# Mutations in a nanobody directed at a muconolactone isomerase domain protein

Target, a muconolactone isomerase domain-containing protein from a Chloroflexota bacterium: MMLFLVIATPQPARPSDVVVQRRKMWPWAQNILDLGHARSFYGRPGRGMAAVWDVEDNQMLHSYLNQQSEIMPANFQIFPMIDMDVDFVN

Starting nanobody (VHH): QVQLQESGGGLVQAGGSLRLSCAASGNISSDDNFGWYRQAPGKEREFVAGIAEGYGKAADSVKGRFTISRDNAKNTVYLQMNSLKPEDTAVYYCAAFIFRELKEYWGQGTQVTVSS

Co-folded model of the target and the binder:
């Protein structure tokens, strides 16, 4: 299990030129949530997405981000994360 | 145009193993995603395991006991279930997300019963 926060910033485009692509994003994201390969997806004000991914390795994340770019080309900022729900030891 | 058929369910004693199969027919590609879900009587359907492009992930409740895999040549997805417990008793469903269609398909389900 590896956690990543990924911030997607799509290429500039007129909103009317990407309506179909925007509509395709949510069924795609919902499938990934259902599969348990992500914990959350959120839309960003303006355009874009933020997601917490829960994947086995870097290659799995790479494959999913390629899928996302096929729907709507984007730049990604990728932040590896750890789960902070365990007790700390002094 | 995609159809999913589960098989391999049945009655097994606690601690035993089963291997479920999900045969997919129709236009399936390697970038389509598959998952296993289960539903016990009186409970909501829950995620069990998912696989995308050969990478599988099992839900925390079955992690270490269940493994998902895919044979692309046969368009078949497997769920290997080890160390089965009575609480694993449920109808197990296969689901596929067909990326080209952005559409989800479901199988009819196969019963798994784990006796104590």
């Amino acid at each position: 299990m590896m956690l990543f926060l990924v911030i997607a910033t799509p290429q500039p485009a007129r909103p009317s030129d990407v309506v179909v692509q925007r509509r395709k994003m949510w069924p795609w994201a919902q499938n990934i949530l259902d599969l348990g390969h992500a914990r959350s997806f959120y839309g960003r004000p303006g355009r874009g997405m933020a997601a917490v991914w829960d994947v086995e390795d870097n290659q799995m994340l790479h494959s999913y981000l390629n899928q996302q770019s096929e729907i709507m080309p984007a730049n990604f900022q990728i932040f590896p994360m750890i789960d902070m729900d365990v007790d700390f030891v002094n | 145009q995609v159809q999913l058929q589960e098989s391999g369910g049945g009655l097994v004693q606690a601690g035993g193993s089963l291997r479920l199969s999900c045969a997919a027919s129709g236009n399936i590609s390697s970038d389509d995603n598959f998952g296993w879900y289960r539903q016990a009587p009186g409970k909501e359907r829950e995620f069990v395991a998912g696989i995308a492009e050969g990478y599988g992930k099992a839900a925390d409740s079955v992690k270490g006991r269940f493994t998902i895999s895919r044979d692309n040549a046969k368009n078949t997805v497997y769920l290997q279930m080890n160390s089965l417990k009575p609480e694993d008793t449920a109808v197990y469903y296969c689901a596929a997300f067909i990326f080209r269609e952005l559409k989800e398909y479901w199988g009819q389900g196969t019963q798994v019963t784990v006796s104590s």

The site comprised two helical stretches of the target, around K24 to L35 and Q59 to I71, together with nearby loop and strand residues, including G36, H37 and D54 to D57. Numbering is sequential along each chain and follows no antibody scheme.

All structures and outcomes below were computed, and although plausible, they remain unverified by experiment. Each candidate was made from, and compared with, the current lead, initially the starting nanobody.

## The CDR1 and CDR2 face

The binder bearing I51->N was predicted to underperform the current lead. Binder I51, in CDR2, had only grazed target L35 and H37, and the mutant could not be placed reliably. So little contact hardly explains the loss; the isoleucine may instead support the nanobody's own structure.

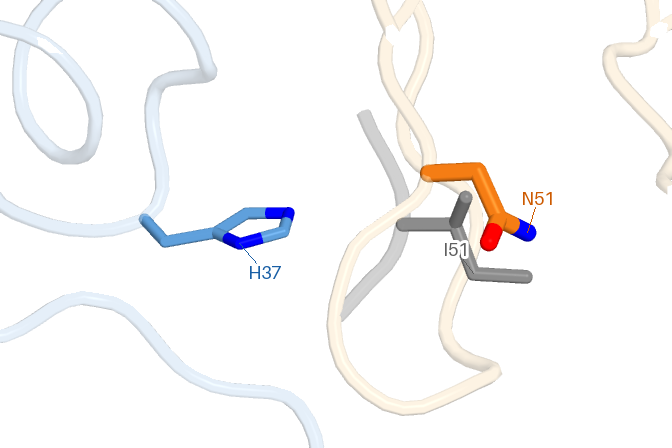
I51->N near target H37, with the old side chain gray, the new one orange and target residues blue, as in all close-ups. Each close-up shows one of several predicted models, with close polar atoms joined by dashes; some don't hold up in repeat predictions, and the text doesn't count them.

For predicted binding, E53->W + A58->Y was highly beneficial, and this candidate became the current lead. In CDR2, E53 had rested on target S63 alone, whereas W53 also covered Y64 and Q67. Binder Y58, like the alanine, made no persistent contact. Binder Y55 gained contact with target E56 and a hydrogen bond to D57, while framework Y37 and F47 lost target D34. The broad indole plausibly suited the helix surface, although neither mutation was tested alone.

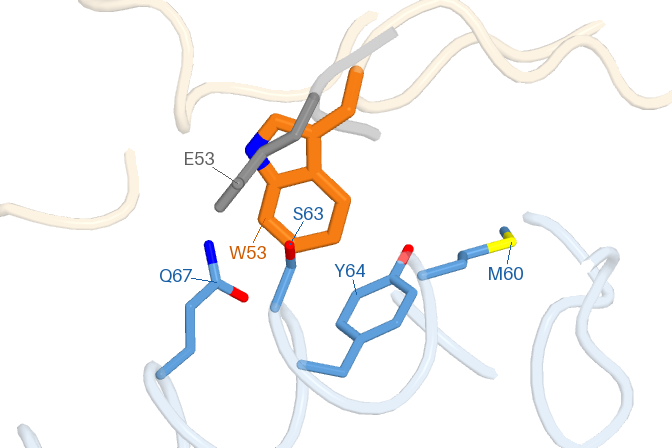
E53->W beside target M60, S63, Y64 and Q67.

In silico, N33->G lowered affinity sharply. This CDR1 asparagine had hydrogen-bonded to target N31 and leaned on L35, and glycine did neither. Renewed contact between binder F47 and target D34 evidently did not compensate for the missing amide and, perhaps, a more flexible backbone.

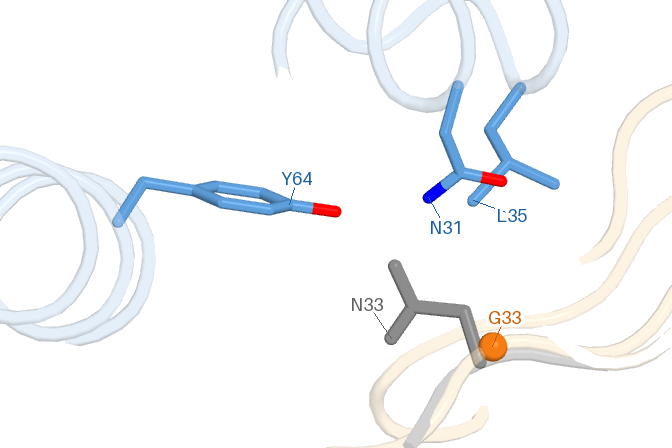
N33->G beside target N31, L35 and Y64.

The binder bearing I51->E + A52->K fell short of the current lead in the model. Position 51 still only brushed target L35. Where A52 had made marginal contacts, K52 lay against target L35 and Y64 and hydrogen-bonded to Q67. Binder N33, however, lost its hold on target N31 and L35, so the new interactions may have displaced more useful ones.

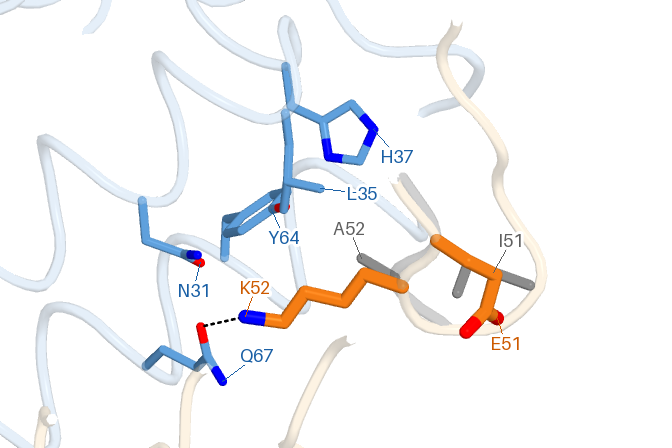
I51->E + A52->K near target N31, L35, H37, Y64 and Q67.

## CDR3 and the target helices

For modelled binding, F99->L + L102->F was very harmful. In CDR3, F99 had nestled among target W28, Q67, E70 and I71, and L102 had met K24 and W28. Exchanging the aromatic and aliphatic side chains left no dependable binding pose.

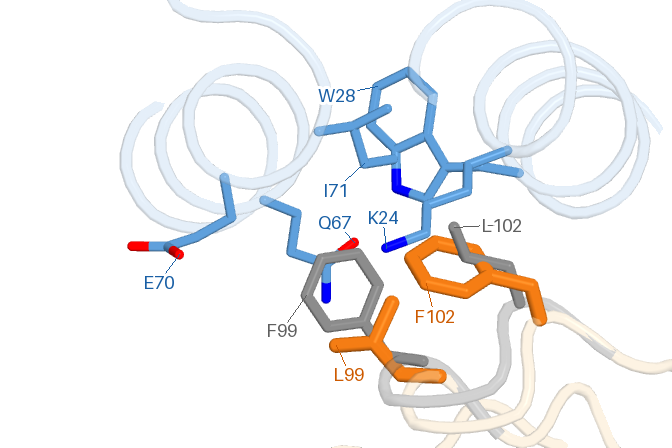
F99->L + L102->F near target K24, W28, Q67, E70 and I71.

On its own, F99->L was also expected to lower affinity greatly, again without a reliable pose. This mutation was therefore sufficient for a loss like the preceding one. Leucine is hydrophobic but smaller and not flat, and probably could not bridge target W28 and I71 as the ring had.

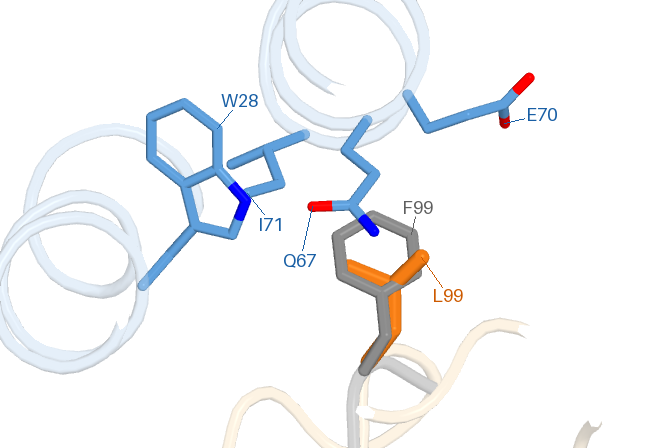
F99->L beside target W28, Q67, E70 and I71.

The binder bearing W53->Y + L102->Y was predicted to perform like the current lead, which was retained. Y53 kept target S63 and Y64, added M60 and hydrogen-bonded to Q67. Y102 kept target K24 and traded W28 for I71, while binder Y55 lost its packing against target D57. Tyrosine seemed acceptable at both positions, though opposing effects could have cancelled.

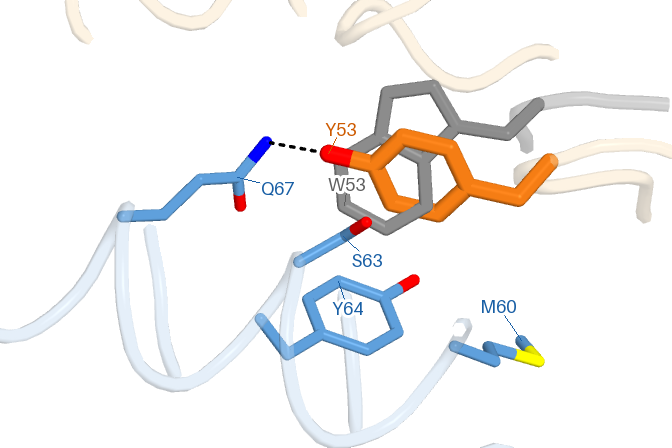
W53->Y beside target M60, S63, Y64 and Q67.

## CDR2 and the acidic patch

K57->R was beneficial for computed binding and was carried forward. The lysine had lain along target L35, G36 and H37. Arginine kept the latter two, hydrogen-bonded to the backbone of G36 and D54, and formed salt bridges with D54 and E56. Binder F47 also regained target D34. The guanidinium group, with several hydrogen-bond donors, appeared well matched to these carbonyls and carboxylates.

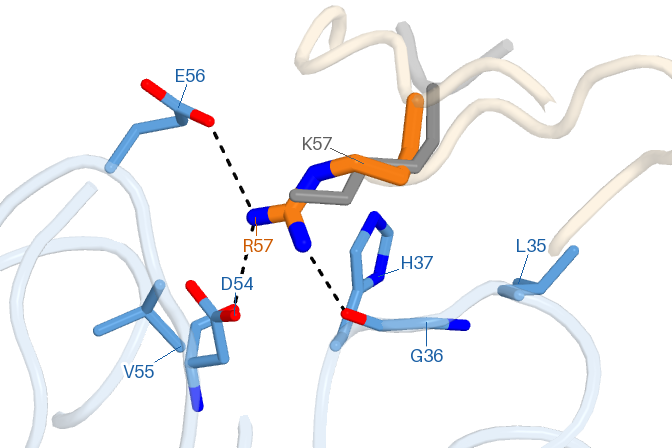
K57->R beside target L35 to H37 and D54 to E56.

In silico, D31->S + Y55->Q reduced affinity. Binder D31, in CDR1, had made a backbone hydrogen bond to target Q67, which S31 only skimmed. Q55 kept the tyrosine's contacts with target E56 and M60 but neither touched nor hydrogen-bonded to D57. Either loss could have been responsible.

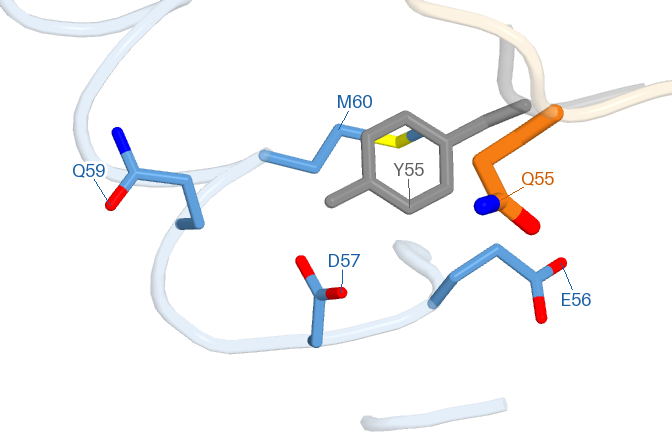
Y55->Q beside target E56, D57, Q59 and M60.

The binder bearing Y55->L was predicted to underperform the current lead by a wide margin. Leucine likewise retained target E56 and M60 and lost D57, and the bond from binder D31 to target Q67 disappeared too. Since neither glutamine nor leucine engaged D57, the position probably needed the reach of a ring tipped with a hydroxyl.

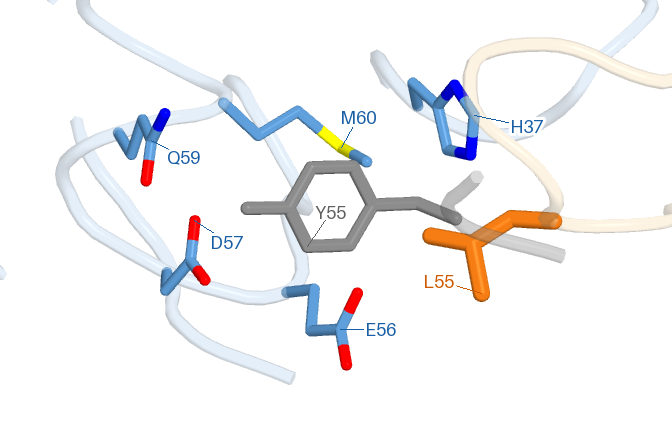
Y55->L near target H37, E56, D57, Q59 and M60.

For predicted binding, R57->Y was harmful. Tyrosine rested on target L35 and G36 but reproduced none of the arginine's salt bridges or backbone hydrogen bonds, and binder L102 lost a contact with target I71. A neutral ring seemed a poor substitute beside this acidic surface.

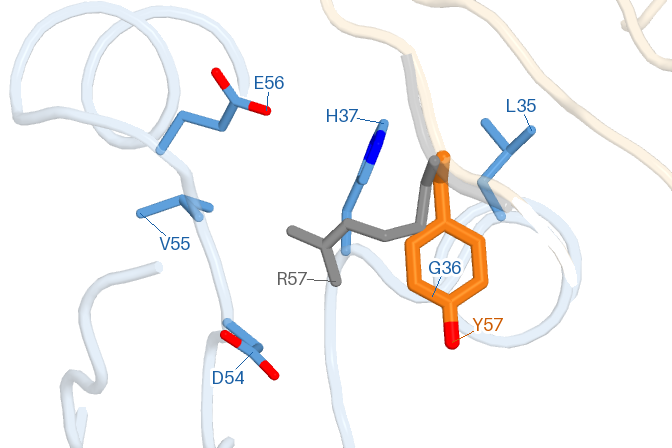
R57->Y beside target L35 to H37 and D54 to E56.

## Contacts across CDR2 and CDR3

In silico, G56->K + L102->I raised affinity, and both mutations entered the current lead. Binder G56 had made no lasting contact, and K56 only just reached target E56. I102 kept the leucine's contacts with target K24, W28 and I71 and added P27. Extra positive charge near the acidic patch or closer packing could have helped, but the two were not separated.

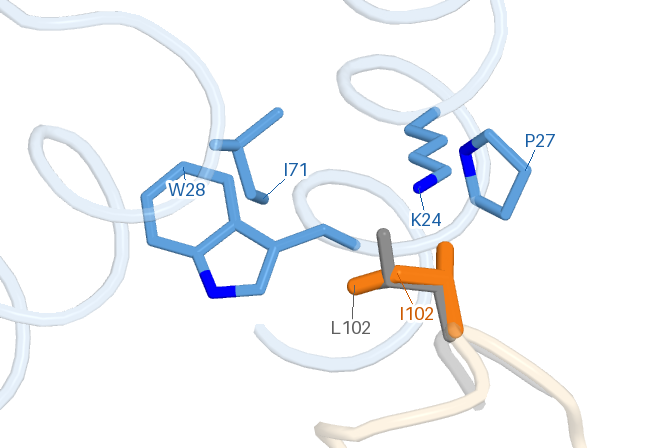
L102->I beside target K24, P27, W28 and I71.

The binder bearing W53->Q did far worse than the current lead in the model. Glutamine hydrogen-bonded to target S63 but gave up the packing across S63, Y64 and Q67. Given the earlier tolerance of tyrosine, aromatic coverage probably mattered more here than a polar bond.

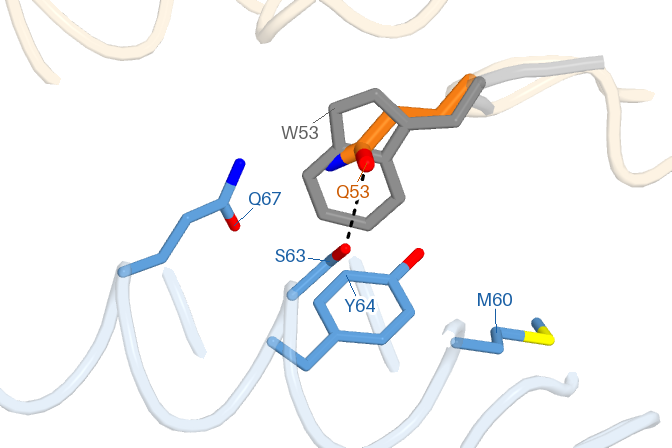
W53->Q beside target M60, S63, Y64 and Q67.

For modelled binding, W53->I + F99->S was severely harmful, and no trustworthy pose emerged. The pair removed both the ring spanning target S63, Y64 and Q67 and the ring between W28 and I71. The result agreed with the single mutations at these positions, but did not show whether isoleucine alone would serve at binder position 53.

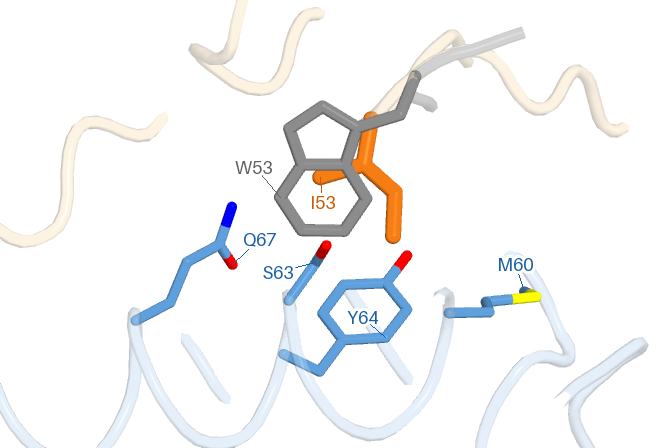
W53->I beside target M60, S63, Y64 and Q67.

I102->S was not expected to alter affinity appreciably, and the current lead stood. Serine lost target P27, W28 and I71, but stayed against K24 and hydrogen-bonded to its backbone. Either that bond offset the lost packing or the packing had contributed little, which cautions against crediting I102 for the earlier gain.

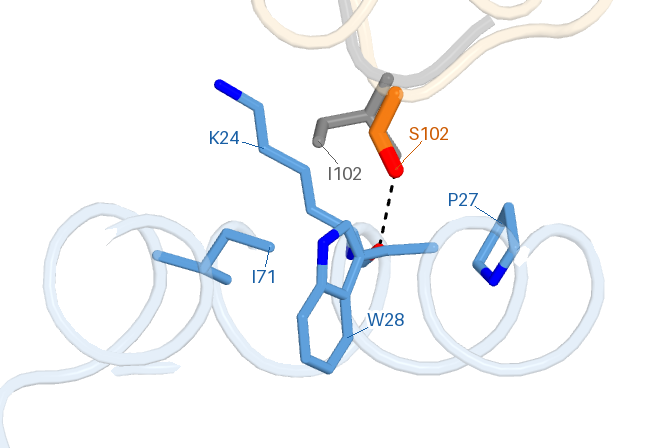
I102->S beside target K24, P27, W28 and I71.

The binder bearing W53->Y + F97->G was predicted to fall far below the current lead and could not be positioned with confidence. F97, in CDR3, had covered target P27, W28 and N31, which glycine has no side chain to reach. Because Y53 had been tolerated in another combination, F97->G was the likelier cause, although it was not tested alone.

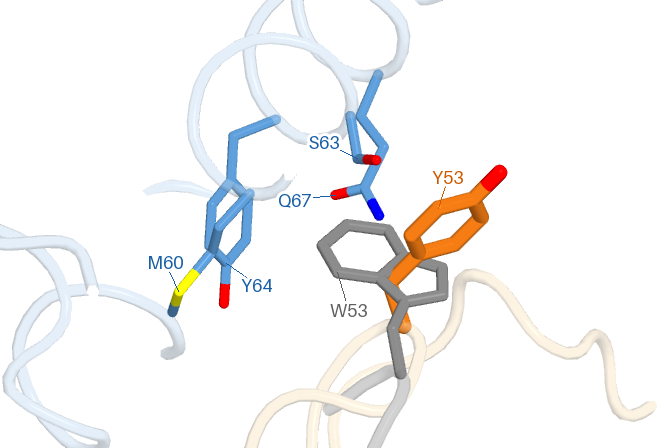
W53->Y beside target M60, S63, Y64 and Q67.

For computed binding, Y55->Q + R57->Y was strongly harmful, leaving the pose unresolved. In the current lead, Y55 hydrogen-bonded to target D57, while R57 lay on target M1 and H37 and bonded to the backbone of G36 and D54. Removing both side chains probably deprived CDR2 of its polar attachment to this region.

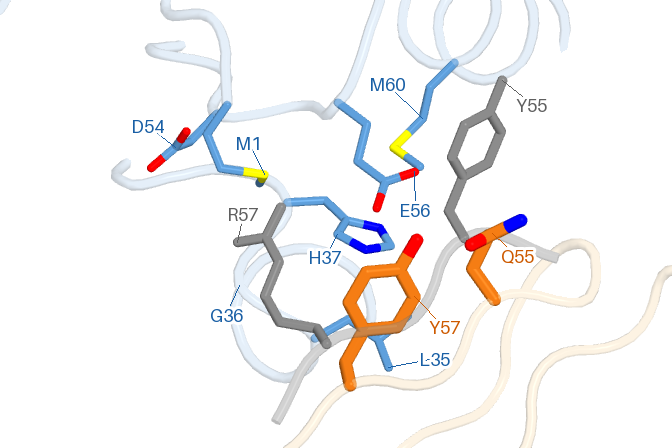
Y55->Q + R57->Y near target M1, L35 to H37, D54, E56 and M60.

## The resulting design and the target's preferences

The best design carried E53->W + G56->K + K57->R + A58->Y + L102->I. It was predicted to bind far better than the starting nanobody, with a confidently modelled interface.

Final nanobody: QVQLQESGGGLVQAGGSLRLSCAASGNISSDDNFGWYRQAPGKEREFVAGIAWGYKRYADSVKGRFTISRDNAKNTVYLQMNSLKPEDTAVYYCAAFIFREIKEYWGQGTQVTVSS

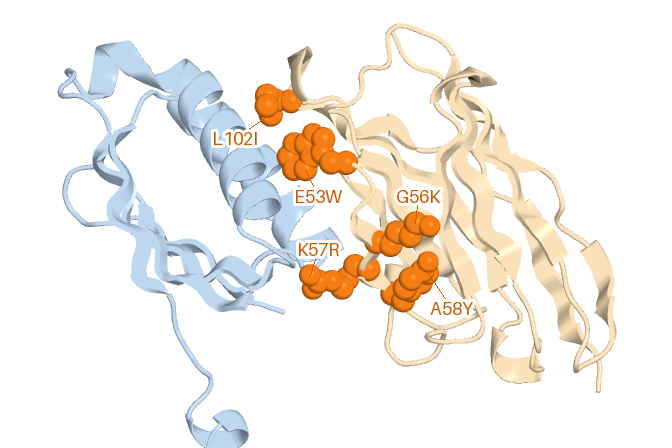
The whole final complex, with the target pale blue, the binder pale orange and side chains that differ from the start as orange spheres.

The predictions favored aromatic side chains against the target's helices: tryptophan, or possibly tyrosine, at binder position 53 over target S63, Y64 and Q67, and phenylalanine at 99 between target W28 and I71. Binder F97, over target P27 and W28, probably belonged with them. Around these rings they favored specific polar partners, namely binder N33 for target N31, binder Y55 for target D57, and binder R57 for the backbone of target G36 and D54 beside the acidic patch. The salt bridges of R57 were absent from the final model, so its backbone bonds appeared the more consistent feature.

Binder position 102 accepted both hydrophobic and small polar residues, and the separate value of K56 and Y58 remained unknown. The predictions argued against replacing the interface rings with smaller or flexible side chains, putting a neutral ring in place of R57, making I51 polar, or adding contacts at the expense of N33.